Mutations in a minibinder against a histone family DNA-binding protein

The binder covered a surface of β-strands, adjoining helices and loops on a histone family DNA-binding protein from Desulfurobacteriaceae. Its own 86 residues formed a strand and three helices.

Target sequence: MTKYELVNELRQRVSRKLGKQVRKELIETTVEELLDLIVFKVFGGEEVKIRGFGKFYLKEASPRRARNPKTGEVVNVPPRKVFAFKPSKDIRFVEVK

Starting binder: EEEEFEFEFEFNPEEINDEVAEAAMRGFMAADGEGDEEEIAERIEEKLREMGVSEEQIERALEFFRNNAEAMIQFGKGFIEALRNS

In silico complex, binder last:
Amino acid sequence: MTKYELVNELRQRVSRKLGKQVRKELIETTVEELLDLIVFKVFGGEEVKIRGFGKFYLKEASPRRARNPKTGEVVNVPPRKVFAFKPSKDIRFVEVK
Amino acid sequence: EEEEFEFEFEFNPEEINDEVAEAAMRGFMAADGEGDEEEIAERIEEKLREMGVSEEQIERALEFFRNNAEAMIQFGKGFIEALRNS
């Protein structure tokens, strides 16, 4: 399922619940702004958690001193960053062809 | 170790600053992820231009995407699959 297909299905579902036709552009813009906001918040240091779905967050390995197991020397490990999405454990993944 | 259902990609902020990584991620999430790498990169560029990102930053973000394409595409697939199954 692509983002385009998701937007089309979402439009149908929202229109049905509201009892009126909702414009595709409204749904499309809302989805795009939601995704952009998630990225913005995560890179700003916040977690974005959606109950029943998952969370987005940035993992950081702080600068630290670590011991080289061969030499015993203490070295600085530079920071690393990881952009992550962890789905809720309630989500079931299936193979899709 | 144990398998986790977690979709992620890693970058070194000393080599690639946060602003470049953020721009690449903004463009990737806004783009339709269907197609090969070059098709996706073109959509990323289009979306970033629509967002008002400078041409210099767009170029850096596309370089970031091309260097991390497999990981970013797998992230997107995991995210979409989670949406489908939620």

All structures and effects were computed, and none was measured experimentally. Each round mutated the incumbent, the best design up to that point.

Round 1. F7Q+A30W changed binder Phe7, which paired its backbone with target Phe85 and touched Pro87 and Phe93, and Ala30, whose backbone hydrogen-bonded to target Lys3. The variant was predicted to be a far inferior binder. No reliable complex emerged, perhaps because glutamine suited the nonpolar patch poorly or tryptophan was too bulky.

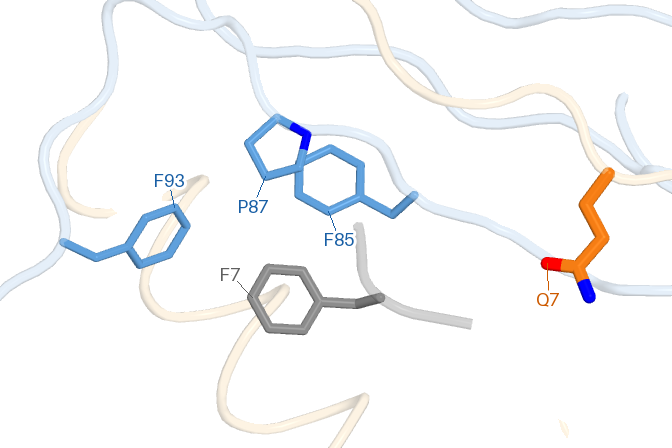
F7Q laid onto the earlier pose near target Phe85, Pro87 and Phe93, with the old side chain gray, the new one orange and target residues blue. These views use one predicted model apiece and draw its polar contacts as dashes; the text counts only contacts that most of the models share.

Round 2. F5D+K47R+E81D altered binder Phe5 and Glu81, both against target Phe93, and Lys47, which formed a salt bridge with target Glu32 near Lys3. Predicted affinity worsened sharply, and the binder could not be placed reliably. Short, charged aspartates may have covered Phe93 poorly.

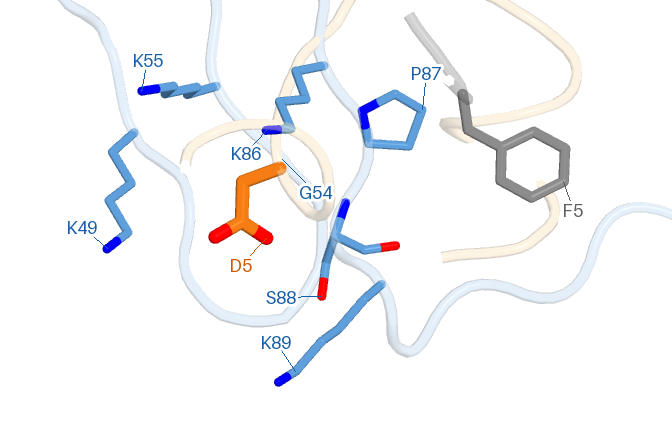
F5D laid onto the earlier pose near target Lys86, Pro87, Ser88 and Lys89.

Round 3. F5Y+E14K+D32S changed binder Phe5, beside target Phe93, and two loop residues: Glu14 grazed target Pro78 and Pro79, and Asp32 grazed Thr2, Lys3 and Tyr4. According to the model, binding decreased greatly. The pose was uncertain, and the modest original contacts did not explain the loss.

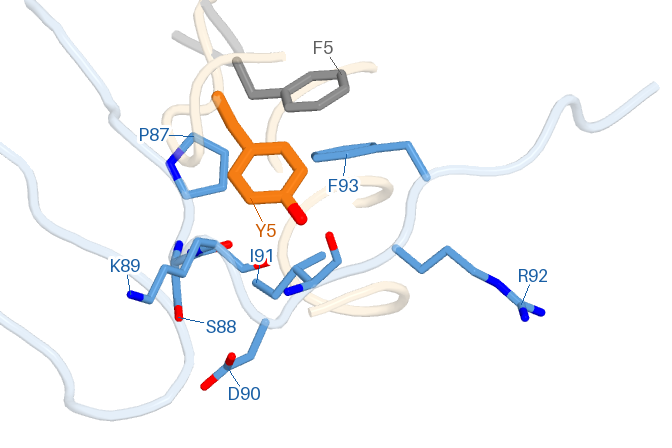
F5Y laid onto the earlier pose near target Pro87, Ile91 and Phe93.

Round 4. F5H+E6S replaced binder Phe5, on target Phe93, and Glu6, which hydrogen-bonded to target Tyr57, paired with Lys59 and touched Lys86. The binder was predicted to hold the target more firmly and became the incumbent. His5 reached both Pro87 and Phe93, while Ser6 gave up the polar contacts. Elsewhere, binder Leu83 gained target Leu6, and binder Asn85 lost its hydrogen bond to Arg92. The smaller ring may have fitted better, although it was not tested alone.

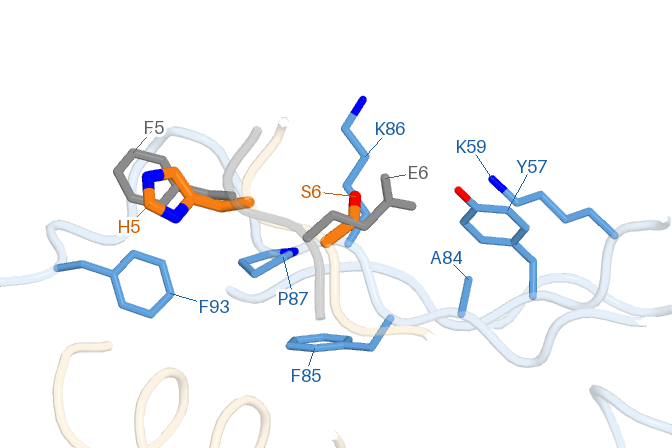
F5H+E6S near target Tyr57, Lys59, Pro87 and Phe93.

Round 5. E8G+F75H removed binder Glu8, which paired with target Lys59 and touched Val82 and Ala84, and helical Phe75, which rested on target Phe83, Ala84 and Phe85. Predicted binding fell far below the incumbent's, with no dependable pose. Glycine could have loosened the strand and forfeited its salt bridge, while histidine brought polarity into an aromatic cluster.

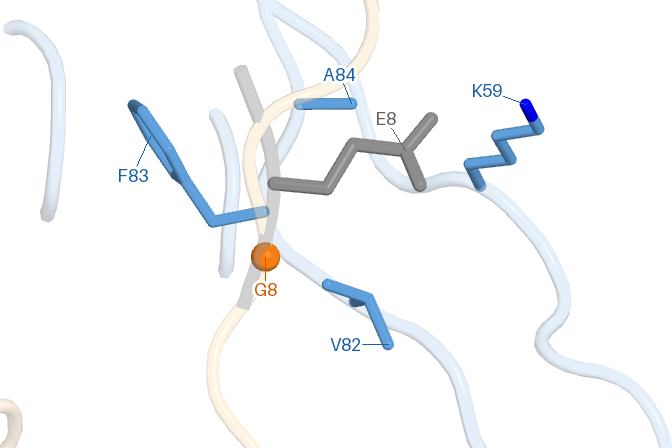
E8G near target Lys59, Val82, Phe83 and Ala84.

Round 6. A82G+R84K changed the binder's last helix, where Ala82 nestled against target Phe53, Phe85 and Phe93, and Arg84 touched Met1. The variant was expected to be a much inferior binder, and its placement was unresolved. Glycine probably weakened the helix and removed a well-fitted methyl group, though the lysine may have contributed.

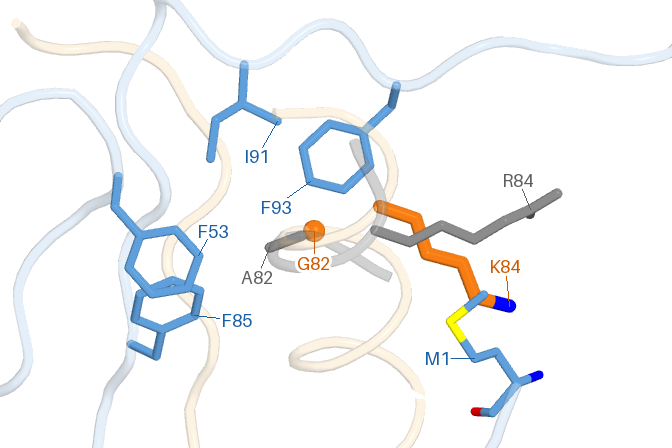
A82G+R84K laid onto the earlier pose near target Met1, Phe53, Phe85 and Phe93.

Round 7. F9V+E10A+F28L altered binder Phe9, which met target Phe83 through backbone and side chain, and Glu10, which paired with Arg80 and touched Val82. Binder Phe28 had no steady target contact. Computed affinity worsened. Val9 kept only the backbone hydrogen bonding, Ala10 lost the salt bridge, and Leu28 stayed off the target. Binder Phe7 and Glu81 also lost target Phe93. Leaving Arg80 without a polar partner was one plausible cost.

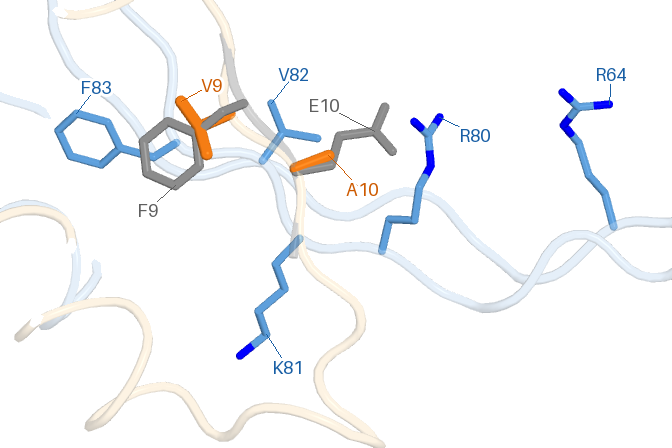
F9V+E10A near target Arg80, Val82 and Phe83.

Round 8. H5Y+F11Y+A31Y changed binder His5, on target Pro87 and Phe93; Phe11, which touched Phe43 and paired its backbone with Lys81; and Ala31, which grazed Lys3. The model indicated decreased binding. Tyr11 preserved its contacts, and Tyr31 made no steady ones. Both Tyr5 and binder Phe7 lost target Pro87, so the larger ring may have displaced that end of the strand. Binder Lys47 also lost its salt bridge, and new contacts with target Pro79 and Phe40 apparently did not compensate.

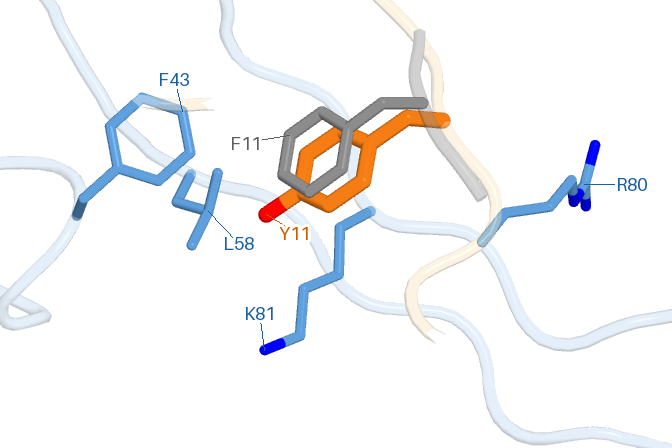
F11Y near target Phe43, Leu58, Arg80 and Lys81.

Round 9. H5K+P13E+E22M replaced binder His5, on target Pro87 and Phe93; Pro13, on Arg80 and Lys81; and Glu22, on Phe43. The binder was predicted to hold the target about as firmly, and the incumbent stayed. Met22 added target Phe40, whereas Lys5 kept only Phe93. Glu13 paired with Lys81 but approached the like charge of target Glu60. Gains and losses may have cancelled.

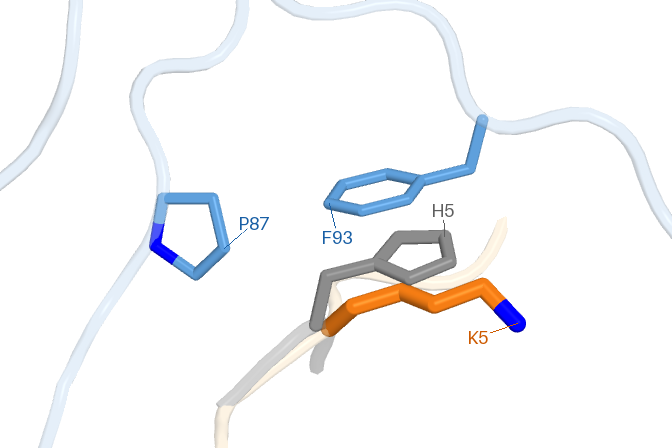
H5K near target Pro87 and Phe93.

Round 10. E8Y+E10S removed the binder glutamates that formed salt bridges with target Lys59 and Arg80, respectively, and both touched Val82. Modelled binding dropped far below the incumbent's, and no credible complex formed. Losing both acids opposite this basic stretch was a likely cause, although tyrosine's bulk could also have interfered.

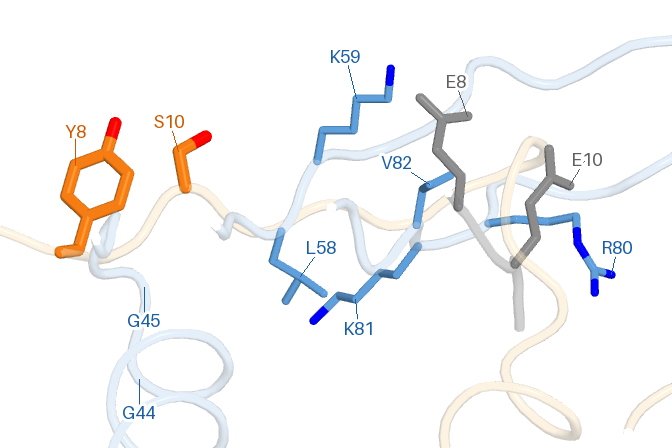
E8Y+E10S laid onto the earlier pose near target Lys59, Arg80 and Val82.

Round 11. H5L+E22V+R26K changed binder His5, on target Pro87 and Phe93; Glu22, on Phe43; and Arg26, which paired with Asp36 and touched Val39. The prediction was a far inferior binder, with no trustworthy pose. Valine is a poor helix former, and lysine may not have reproduced arginine's contacts, but the cause remained unassigned.

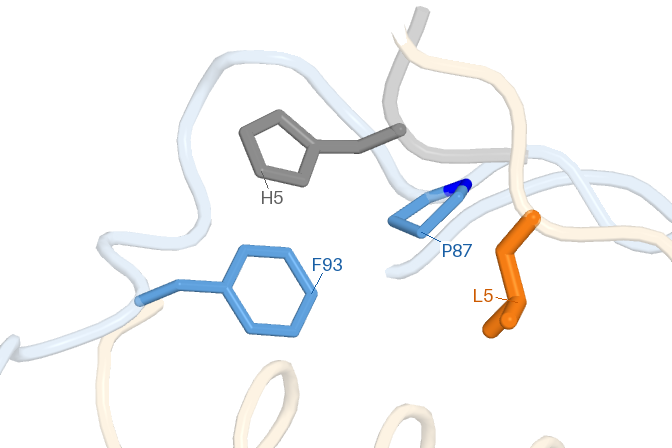
H5L laid onto the earlier pose near target Pro87 and Phe93.

Round 12. A82R+L83F enlarged binder Ala82, set among target Phe53, Phe85 and Phe93, and Leu83, which touched target Leu6 and Phe53. Predicted affinity worsened greatly, and the binder found no reliable position. Arginine probably brought too much bulk and charge into the aromatic site. Together with round 6, this suggested that alanine fitted closely, though neither round isolated it.

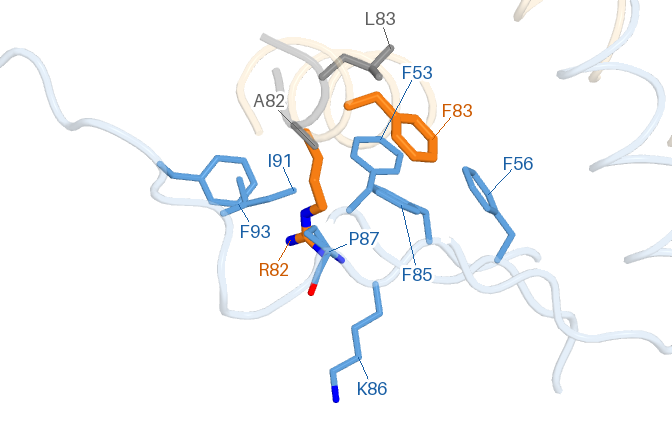
A82R+L83F laid onto the earlier pose near target Phe53, Phe56, Phe85 and Phe93.

Round 13. F11Y+E81Q changed binder Phe11, on target Phe43 and Lys81, and Glu81, on target Phe93. According to the model, binding increased, and both mutations were carried forward. Tyr11 kept the same contacts, while Gln81 only brushed target Met1 and Val94. Binder Arg84 gained a salt bridge with target Glu9, but binder Lys47 lost its own. Removing a charge near a nonpolar surface may have helped, although the contacts did not clearly explain the gain.

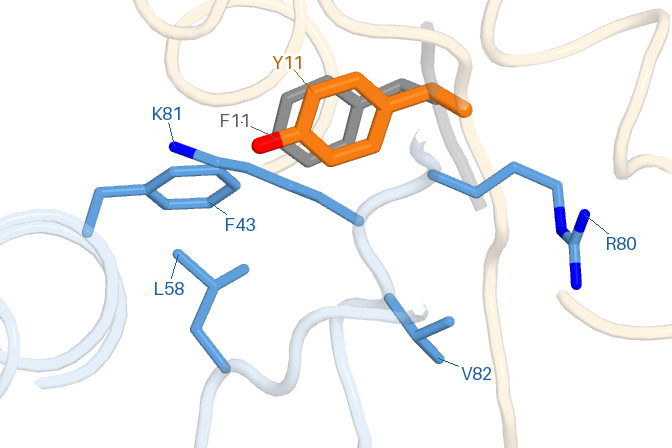
F11Y near target Phe43, Leu58, Lys81 and Val82.

Round 14. S6E+E10S+E22M altered binder Ser6, which skimmed target residues 85 to 87; Glu10, paired with Arg80; and Glu22, on Phe43. The binder was predicted to hold the target more firmly and became the incumbent. Glu6 restored the bonds to target Tyr57 and Lys59, and Ser10 hydrogen-bonded to Arg80. Met22 spanned target Phe40 and Phe43, a surface plausibly better suited to a nonpolar chain, and binder Arg26 also reached Phe40. Unlike in round 10, Ser10 was tolerated, perhaps because Glu6 and Glu8 supplied negative charge.

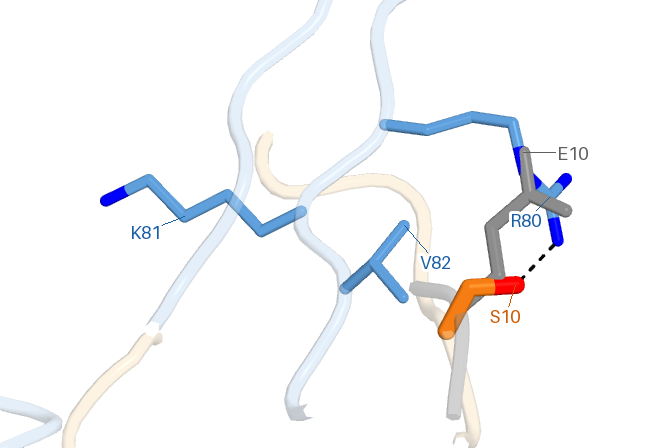
E10S near target Arg80, Lys81 and Val82.

Round 15. F7M+M25E+F75Y changed binder Phe7, on target Pro87 and Phe93; Met25, on Val39, Phe43 and Phe83; and Phe75, on Phe56 and residues 83 to 85. Computed binding was far below the incumbent's, with no convincing pose. Burying glutamate in a hydrophobic patch seemed the likeliest penalty, though the lost ring and added hydroxyl could also have mattered.

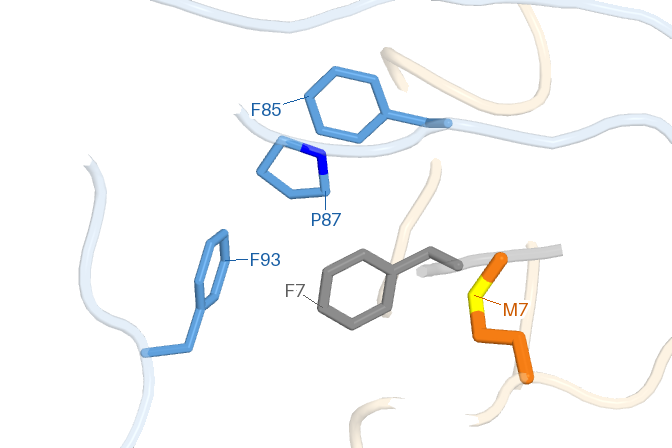
F7M laid onto the earlier pose near target Phe85, Pro87 and Phe93.

Round 16. A30Q+F79L replaced binder Ala30, backbone-bonded to target Lys3, and Phe79, which touched Leu35, Phe53 and Phe56. The variant was predicted to be a roughly equivalent binder and was not kept. Gln30 added hydrogen bonds to target Lys3 and the Glu32 backbone, but binder Lys47 lost its salt bridge with Glu32. Leu79 exchanged Leu35 for Phe85, suggesting that a smaller hydrophobic residue could serve there.

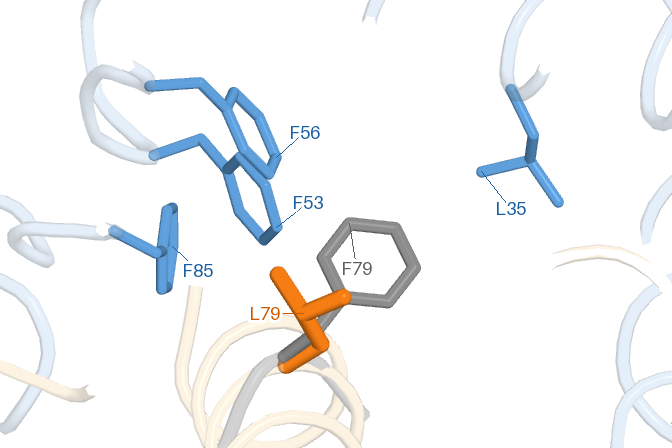
F79L near target Leu35, Phe53, Phe56 and Phe85.

Round 17. Y11F+A30Q+M72F changed binder Tyr11, on target Phe43 and Lys81; Ala30, bonded to Lys3; and Met72, which had no steady target contact. Expected affinity worsened. Phe11 retained its contacts, Gln30 again reached target Glu32, and Phe72 stayed off the target. The contacts did not explain the decline, which might have reflected the missing hydroxyl or altered packing within the binder.

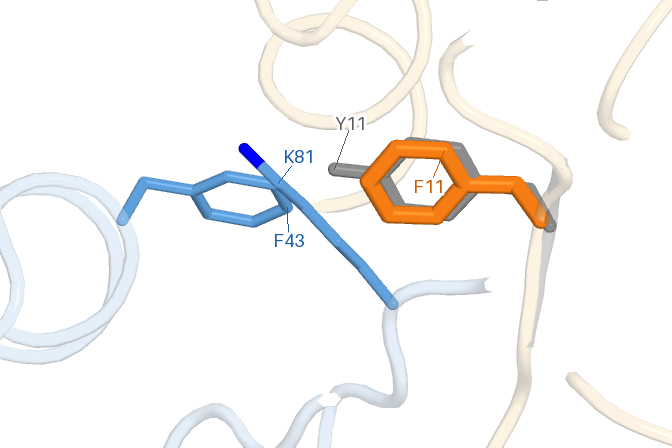
Y11F near target Phe43 and Lys81.

Round 18. F9V+Q57I+R84E altered binder Phe9, on target Phe83; Gln57, away from the interface; and Arg84, on target Met1. The model indicated increased binding, and all three mutations were kept. Glu84 hydrogen-bonded to the Met1 backbone, where an acid may have complemented the target's amino terminus. Val9 kept only backbone pairing, and Ile57 made no steady target contact. Valine suits strands, but its presence in round 7 as well left its own contribution uncertain.

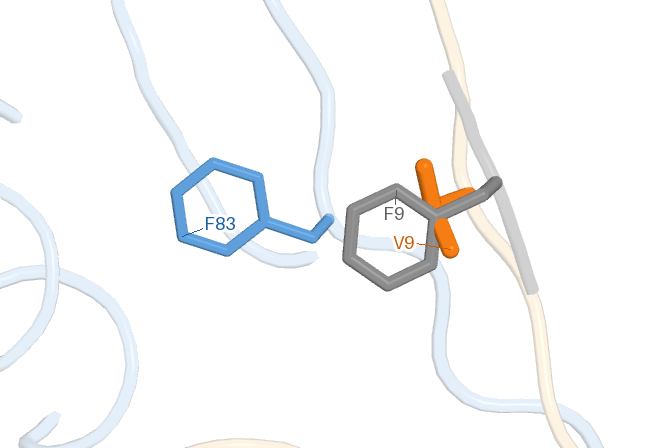
F9V near target Phe83.

The round 18 design was the best overall, with a confidently modelled interface and far stronger predicted binding than the start. It carried F5H+F9V+E10S+F11Y+E22M+Q57I+E81Q+R84E, with position 6 back at glutamate.

Final binder: EEEEHEFEVSYNPEEINDEVAMAAMRGFMAADGEGDEEEIAERIEEKLREMGVSEEIIERALEFFRNNAEAMIQFGKGFIQALENS

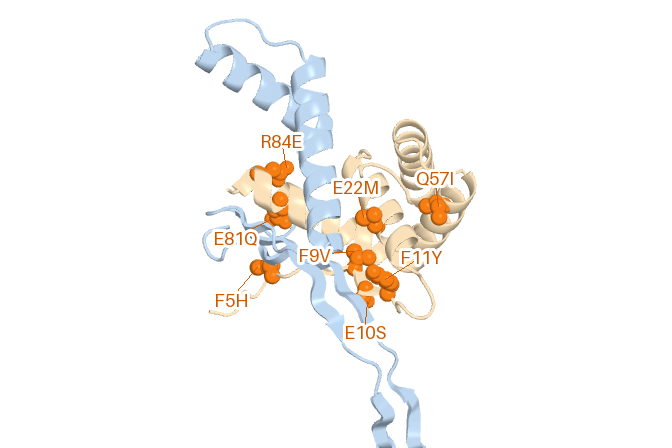
The final complex, with the target pale blue, the binder pale orange and side chains that differ from the start shown as orange spheres.

The predictions favored a binder strand whose positions 7, 9 and 11 paired with the backbone of target Phe85, Phe83 and Lys81. Its preferred side chains were histidine at 5 and phenylalanine at 7 near target Phe93, glutamates at 6 and 8 facing Lys59, a polar partner for Arg80 at 10, and tyrosine at 11 against Phe43.

On the helices, they favored methionines at binder positions 22 and 25 over target Phe40, Phe43 and Phe83, and arginine at 26 opposite Asp36. Binder Phe75, a large hydrophobic residue at 79, a small Ala82 and Leu83 covered the aromatic surface around target Phe53, Phe56 and Phe85, with neutral Gln81 beside Phe93 and Glu84 at Met1. Because every round combined mutations, these preferences remained inferences. The predictions disfavored charged or more polar replacements at binder positions 7, 25 and 75, loss of Glu8, and either glycine or a bulky charged residue at 82.